User: The target is Protein C10, from Neoptera: MTGLPIFTPEIAKAVLTDILTALNTPENTQKLTEAKENSGNEMLKMMQFVFPIVVQIEMDVIKNYGFSESREGTVQFVKLLRTLEREDPEVAQLHSQVRSYFLPPVLNSHINCSTEASL
The starting minibinder is: DRKRMYRELFRALIRFVMYGDGDARRAARELLRYLGWSESEINYLIQYFLQFLAHFSPEEKRSFGRQVETQMTDEDLAAFFESMRERARAAQ

Computed backbone of the complex, before any changes:
């Protein structure tokens, strides 16, 4: 245990919402669009160009919820998050939205097939 | 031959992240030291891989590793790791 406060689904949704809000600012949207264009659908290029923007936002947000503003703190946050999303579909949906920024479409298509029904 | 060392590095890093393989972690660190990376650059890279792949399920991690192995040349991998080294230096 890391000595953090109880990490509830409600707290997880708040954190993920703050991350998505930051990702959707005009400044970050422009950066992310350019990074995604430079990456195409190539896995290492997404990791190289897109993820640095996302992970910096993650670190900036999670510090406000008691996590270390560090790479270790981010890993801890995501591990707790993945535990909660097994039991809470809203947490899973919000995390899926964050992952979609840097998860290439090929990997993303194997995660959730429920959105393929267009009718 | 340095390019091939970066492919071996990728394999070691994926094995470490997927299975917690301590031998793979040590092999990755030894390869990076041989390639001249500082301890701070090495730590940055390992944490970066952990951060990125933490978002992935075990199946997604496996698919990521497979796609890199089949789609990336040794030149592409070397360029990727050298770019990450530069980023690690900028963060210091």
């Amino acid at each position: 245990m890391t000595g953090l406060p109880i990490f509830t689904p409600e707290i997880a949704k708040a954190v993920l919402t703050d991350i998505l809000t930051a990702l959707n600012t005009p400044e970050n949207t422009q950066k992310l669009t350019e990074a995604k264009e430079n990456s195409g659908n190539e896995m290492l290029k997404m990791m190289q160009f897109v993820f640095p923007i996302v992970v910096q936002i993650e670190m900036d947000v999670i510090k406000n919820y008691g996590f270390s503003e560090s790479r270790e703190g981010t890993v801890q946050f995501v591990k707790l998050l993945r535990t909660l999303e097994r039991e809470d579909p809203e947490v899973a949906q919000l995390h899926s939205q964050v992952r979609s920024y840097f998860l290439p479409p090929v990997l993303n298509s194997h995660i959730n097939c429920s959105t393929e029904a267009s009718l | 031959d340095r390019k091939r060392m970066y492919r071996e590095l990728f394999r070691a890093l994926i094995r470490f992240v997927m299975y917690g393989d301590g031998d793979a972690r040590r092999a990755a660190r030894e390869l990076l030291r041989y390639l001249g990376w500082s301890e701070s650059e090495i730590n940055y890279l390992i944490q970066y891989f952990l951060q990125f792949l933490a978002h992935f399920s075990p199946e997604e991690k496996r698919s990521f590793g497979r796609q890199v192995e089949t789609q990336m040349t040794d030149e592409d991998l070397a360029a990727f790791f050298e770019s990450m080294r530069e980023r690690a230096r900028a963060a210091q």
Where do they meet?

Model: Binder helix 3 lies along a hydrophobic surface that includes target M47, F51, V55, V78 and F102, bordered by charged E58, R71, R82 and R99. Binder helices 4 and 5 cover target M43, L44 and Q48. The structures, and every verdict on whether binding rises, falls or holds, are computed rather than measured.

User: Binder Y48 touches target M47, F51 and P52, while binder H55 hydrogen-bonds to target E58 amid F51, V78, R99 and F102. Does Y48W+H55Q sacrifice binding strength?

Model: Yes, predicted strength falls, so the start remains the template. W48 retains only target M47, without the former backbone hydrogen bond. Q55 still bonds to target E58 but leaves V78 and R99. Either loss could matter.

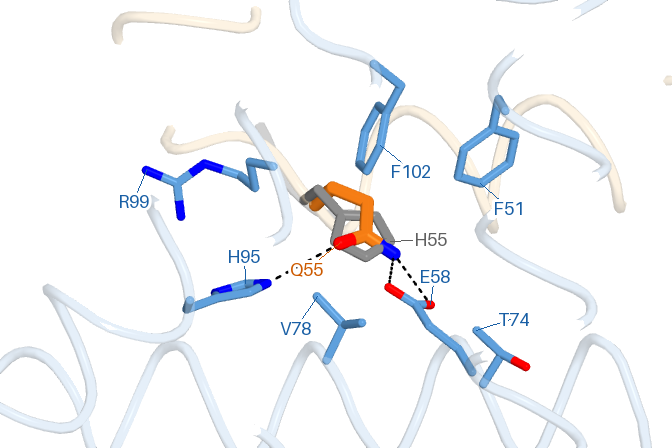
H55Q, with the old side chain gray, the new orange, and target residues including F51, E58 and F102 blue. Throughout, dashed lines are the polar contacts of just the one model drawn; the description keeps to bonds found in a majority of the models.

User: Binder loop residue F56 meets target F102, L103 and L107; binder M84 has no steady partner. Should F56L+M84L bind worse than the template?

Model: No, it is predicted to bind better and becomes the template. L56 keeps only target L103, which binder F52 now also reaches, and L84 stays off the interface. The contacts do not clearly explain the gain.

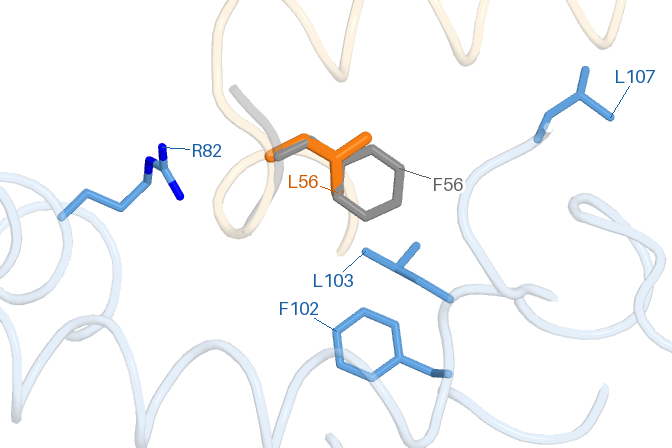
F56L beside target F102, L103 and L107.

User: In helix 5, binder F80 rests on target L44, M47 and Q48, and binder R87 bonds to the Q48 backbone. Is binding diminished in F80K+R87K?

Model: Yes, greatly diminished in the prediction. K87 keeps that bond. K80 pairs with target E42 but loses M47 and approaches positive K45, suggesting that charge suits this patch poorly.

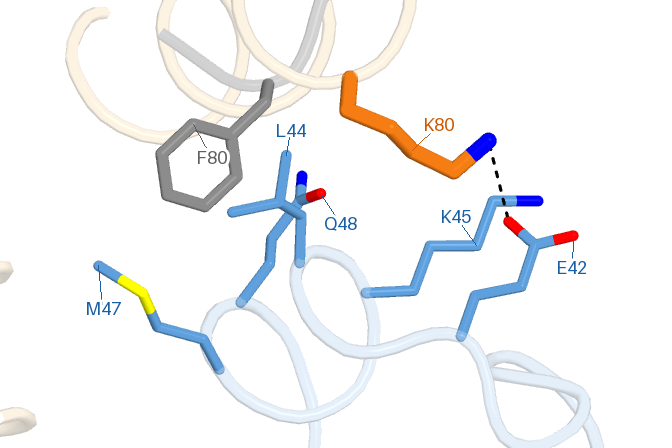
F80K among target E42, L44, K45 and M47.

User: In helix 4, binder S63 lacks a steady contact and F64 touches target M43 and L44. Does S63E+F64Y outperform the template?

Model: No, predicted performance is on par, and the template stays. Both new residues reach target L107, and Y64 bonds to the target's M43 backbone but loses L44. These changes may cancel.

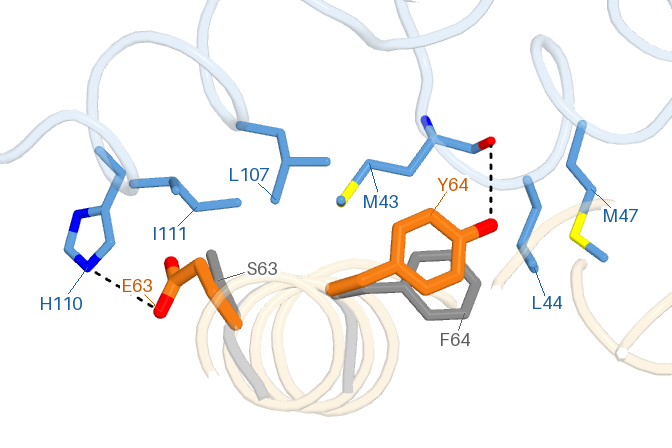
S63E+F64Y near target M43, L44 and L107.

User: Binder H55 bonds to target E58, while binder V68 and F80 share target L44. Does H55F+V68I+F80Y undermine what the template does well?

Model: Yes, it severely undermines predicted binding. I68 keeps target L44, but F55 cannot hydrogen-bond to target E58, and Y80 loses target M47 and Q48. Both losses plausibly contribute.

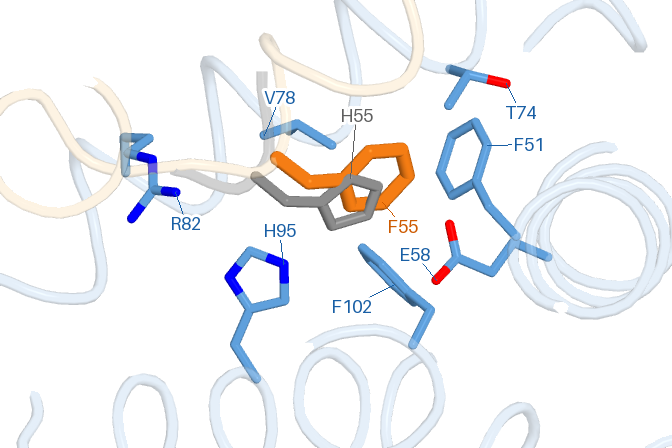
H55F among target F51, E58, V78 and F102.

User: Binder loop residue S57 grazes target R82, and binder F80 covers target L44, M47 and Q48. Would S57L+F80I hurt the binder's grip?

Model: Yes, it is expected to weaken binding. L57 remains peripheral, while I80 trades target M47 for K45, perhaps lacking the ring's reach.

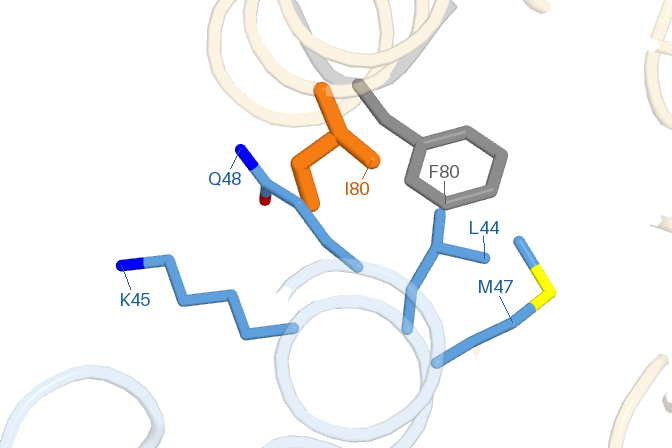
F80I beside target L44, K45, M47 and Q48.

User: Binder M5 has no steady target contact. In helix 3, Q47 touches target R71, and binder Q51 meets target F51, V55 and R71. Does M5L+Q47G+Q51M sacrifice strength?

Model: No, predicted strength improves, making this the template. M51 adds target M59, T74 and V75, while G47 only brushes target R71 and binder L5 stays uninvolved. A flexible nonpolar chain probably fills this pocket better than an amide, though its effect is not isolated.

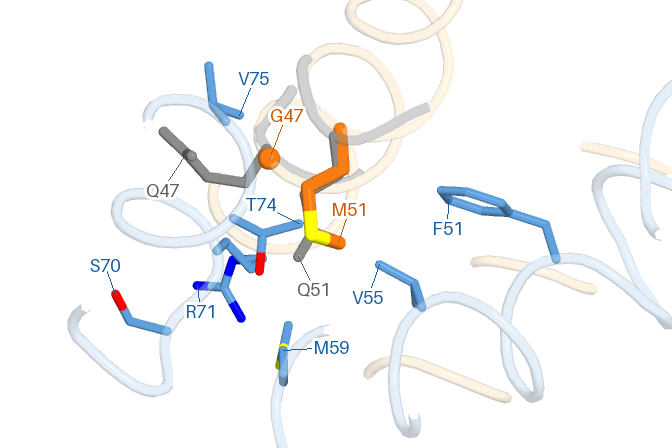
Q47G+Q51M near target F51, V55, M59 and R71.

User: Binder A54 sits against target V78, and binder F80 against target L44, M47 and Q48. Should A54L+F80L bind worse than the template?

Model: Yes, the prediction is worse. L54 adds target V75 and K79, but binder M51 loses V75, and L80 holds only target Q48. The lost packing may outweigh the new.

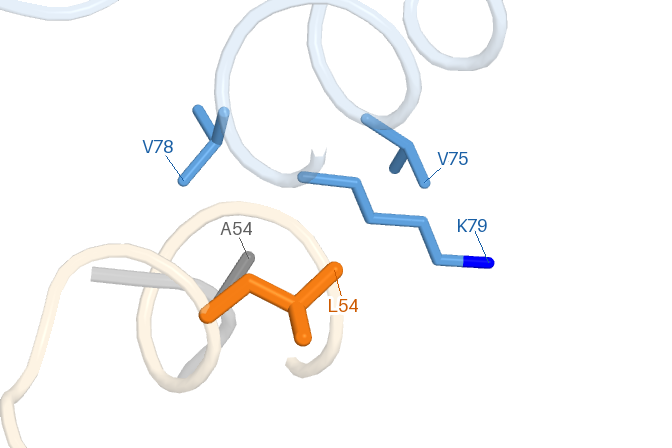
A54L beside target V75, V78 and K79.

User: Binder F49 touches target M47, binder L56 touches target L103, and binder F64 spans target M43, L44 and M47. Is binding diminished in F49M+L56Y+F64I?

Model: Yes, computed binding drops sharply. M49 keeps its partner and Y56 adds target F102 and L107. I64 gains target L107 but leaves L44 and M47, which also lose binder V68 and Y48, respectively. Thinner coverage of that patch is a likely cause.

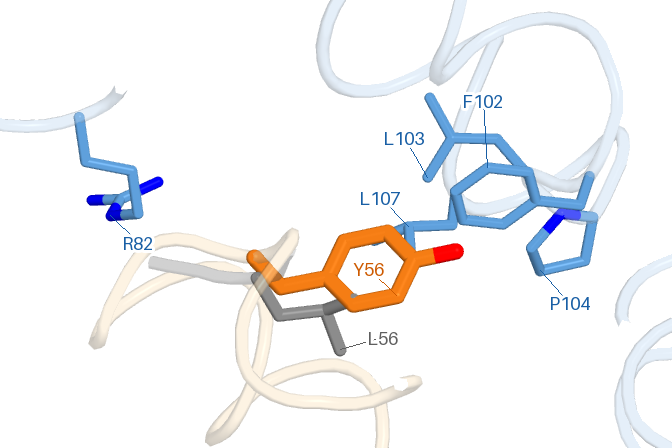
L56Y near target F102, L103 and L107.

User: Binder Y44 and S63 just skim target R71 and L107, respectively. Does Y44D+S63D outperform the template?

Model: No, it is predicted to underperform, although D44 forms a salt bridge with target R71. D63 stays marginal, and binder M51 and F64 lose target V75 and M47, respectively. The ion pair may not repay that packing.

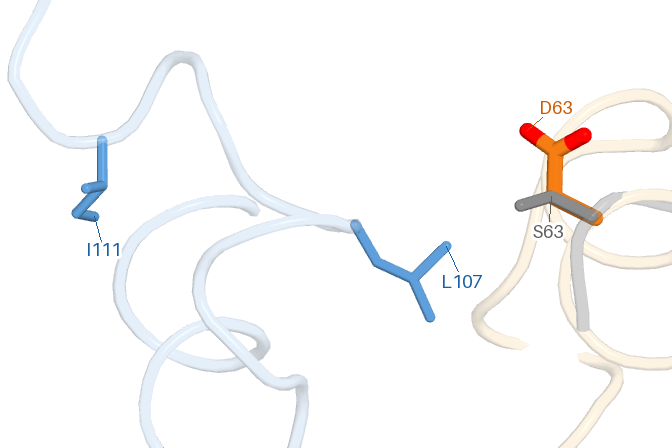
S63D beside target L107 and I111.

User: Binder N43 hardly reaches target R71, while binder H55 engages target E58 and R99. Does N43Y+H55M undermine the template's binding?

Model: Yes, modelled binding suffers. Y43 gains a hydrogen bond to target E72, but M55 loses those to target E58 and R99. As with phenylalanine, nonpolar packing seems an incomplete substitute for histidine.

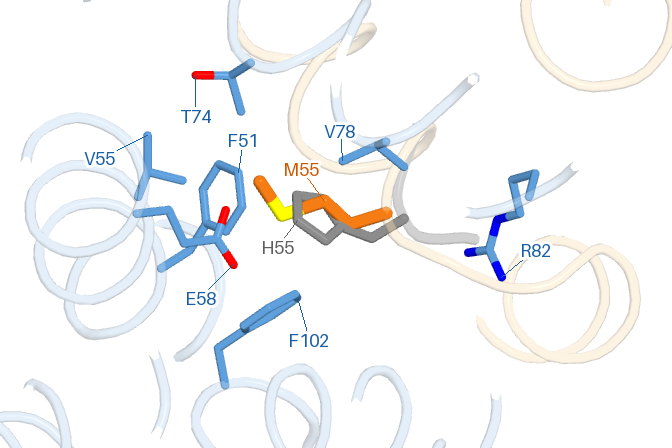
H55M among target F51, V55, E58 and F102.

User: Binder A54 contacts target V78, and binder E59 has no lasting partner. Would A54S+E59D hurt the grip?

Model: No, predicted binding holds steady, and the template is unchanged. S54 still meets target V78, probably because it is similarly small, and D59 remains unengaged.

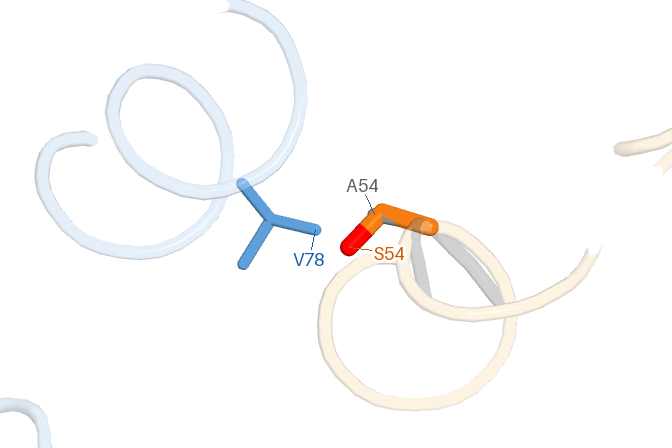
A54S next to target V78.

User: Binder Y44 and S63 still only graze target R71 and L107. Does Y44W+S63T sacrifice strength?

Model: No, computed strength improves, and this design becomes the template. W44 lies against target R71, T63 against target L107, and binder M72 gains target E42. The broader ring and extra methyl group plausibly firm up glancing contacts, though their shares are unknown.

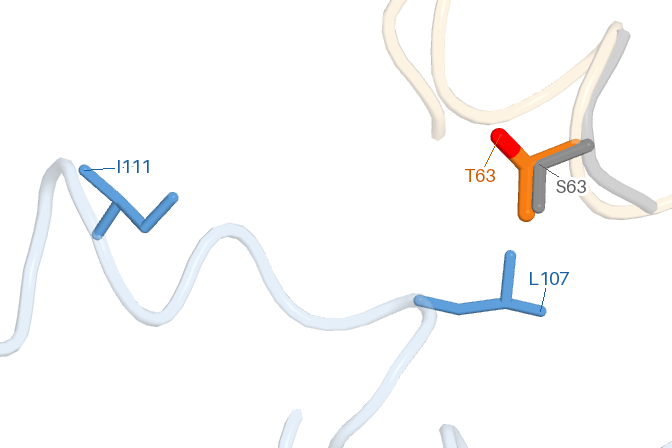
S63T beside target L107 and I111.

User: Binder E60 forms a salt bridge with target R99 and touches L107; binder F80 covers target L44, M47 and Q48. Should E60I+F80Y bind worse?

Model: Yes, far worse by prediction. I60 keeps target L107 but forfeits the bridge, and Y80 again loses target M47. Its hydroxyl may fit poorly, but the missing charge could matter too.

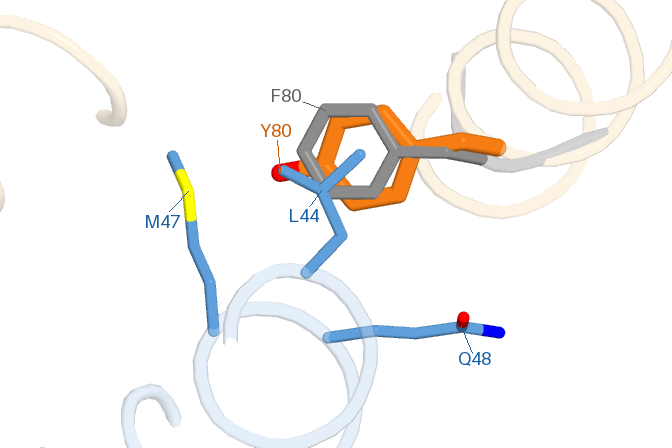
F80Y against target L44, M47 and Q48.

User: Binder S57 brushes target R82, and binder Q67 rests on target M43. Is binding diminished in S57I+Q67P?

Model: Yes, predicted binding is diminished. I57 only skims target R82 and R99, while P67 loses target M43. Proline may also distort helix 4.

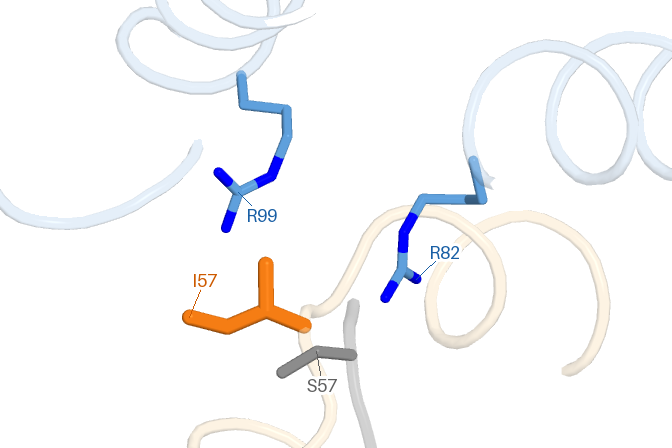
S57I near target R82 and R99.

User: Binder L56 and T63 contact target L103 and L107, respectively. Does L56D+T63A outperform the template?

Model: No, it is expected to underperform. D56 scarcely reaches target R82 and L103, and A63 loses target L107. A carboxylate and a short side chain probably cover these leucines poorly.

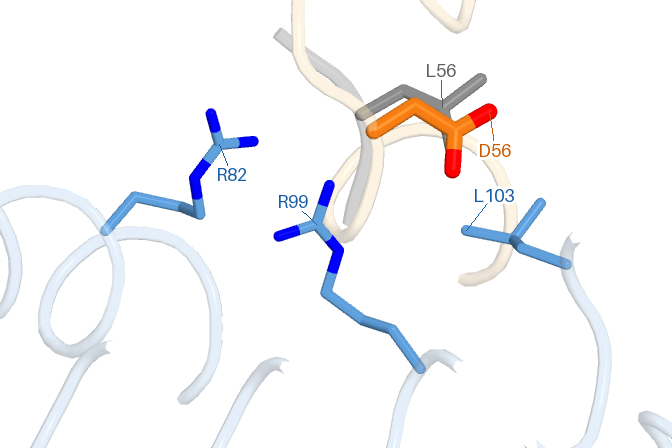
L56D near target R82, R99 and L103.

User: Which design is best overall?

Model: The one carrying M5L+Y44W+Q47G+Q51M+F56L+S63T+M84L, which has a confidently modelled interface and is predicted to bind far better than the start. Its sequence is: DRKRLYRELFRALIRFVMYGDGDARRAARELLRYLGWSESEINWLIGYFLMFLAHLSPEEKRTFGRQVETQMTDEDLAAFFESLRERARAAQ

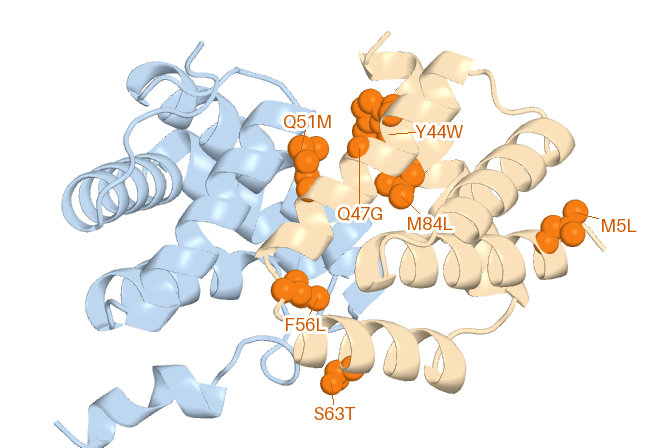
The final complex, with the target pale blue, the binder pale orange and side chains that differ from the start as orange spheres.

User: What does this target want from a binder?

Model: The predictions favor broad hydrophobic coverage with a few polar anchors, although mutations came in groups, so individual preferences are inferred. Binder Y48, F52, F64 and F80 supply aromatic rings around target M43, L44, M47 and F51, and flexible binder M51 reaches target V55, M59 and V75. Binder H55 combines ring packing with a hydrogen bond to target E58, while binder E60 and R87 engage target R99 and the Q48 backbone, respectively. At the edges, the favored binder residues are a large aromatic at 44, a small side chain at 54, leucine at 56 and threonine at 63.

The predictions disfavor designs that replace binder H55 or F80, remove the ring at 64 or the charge at 60, put aspartate at 44, 56 or 63, or place proline at 67.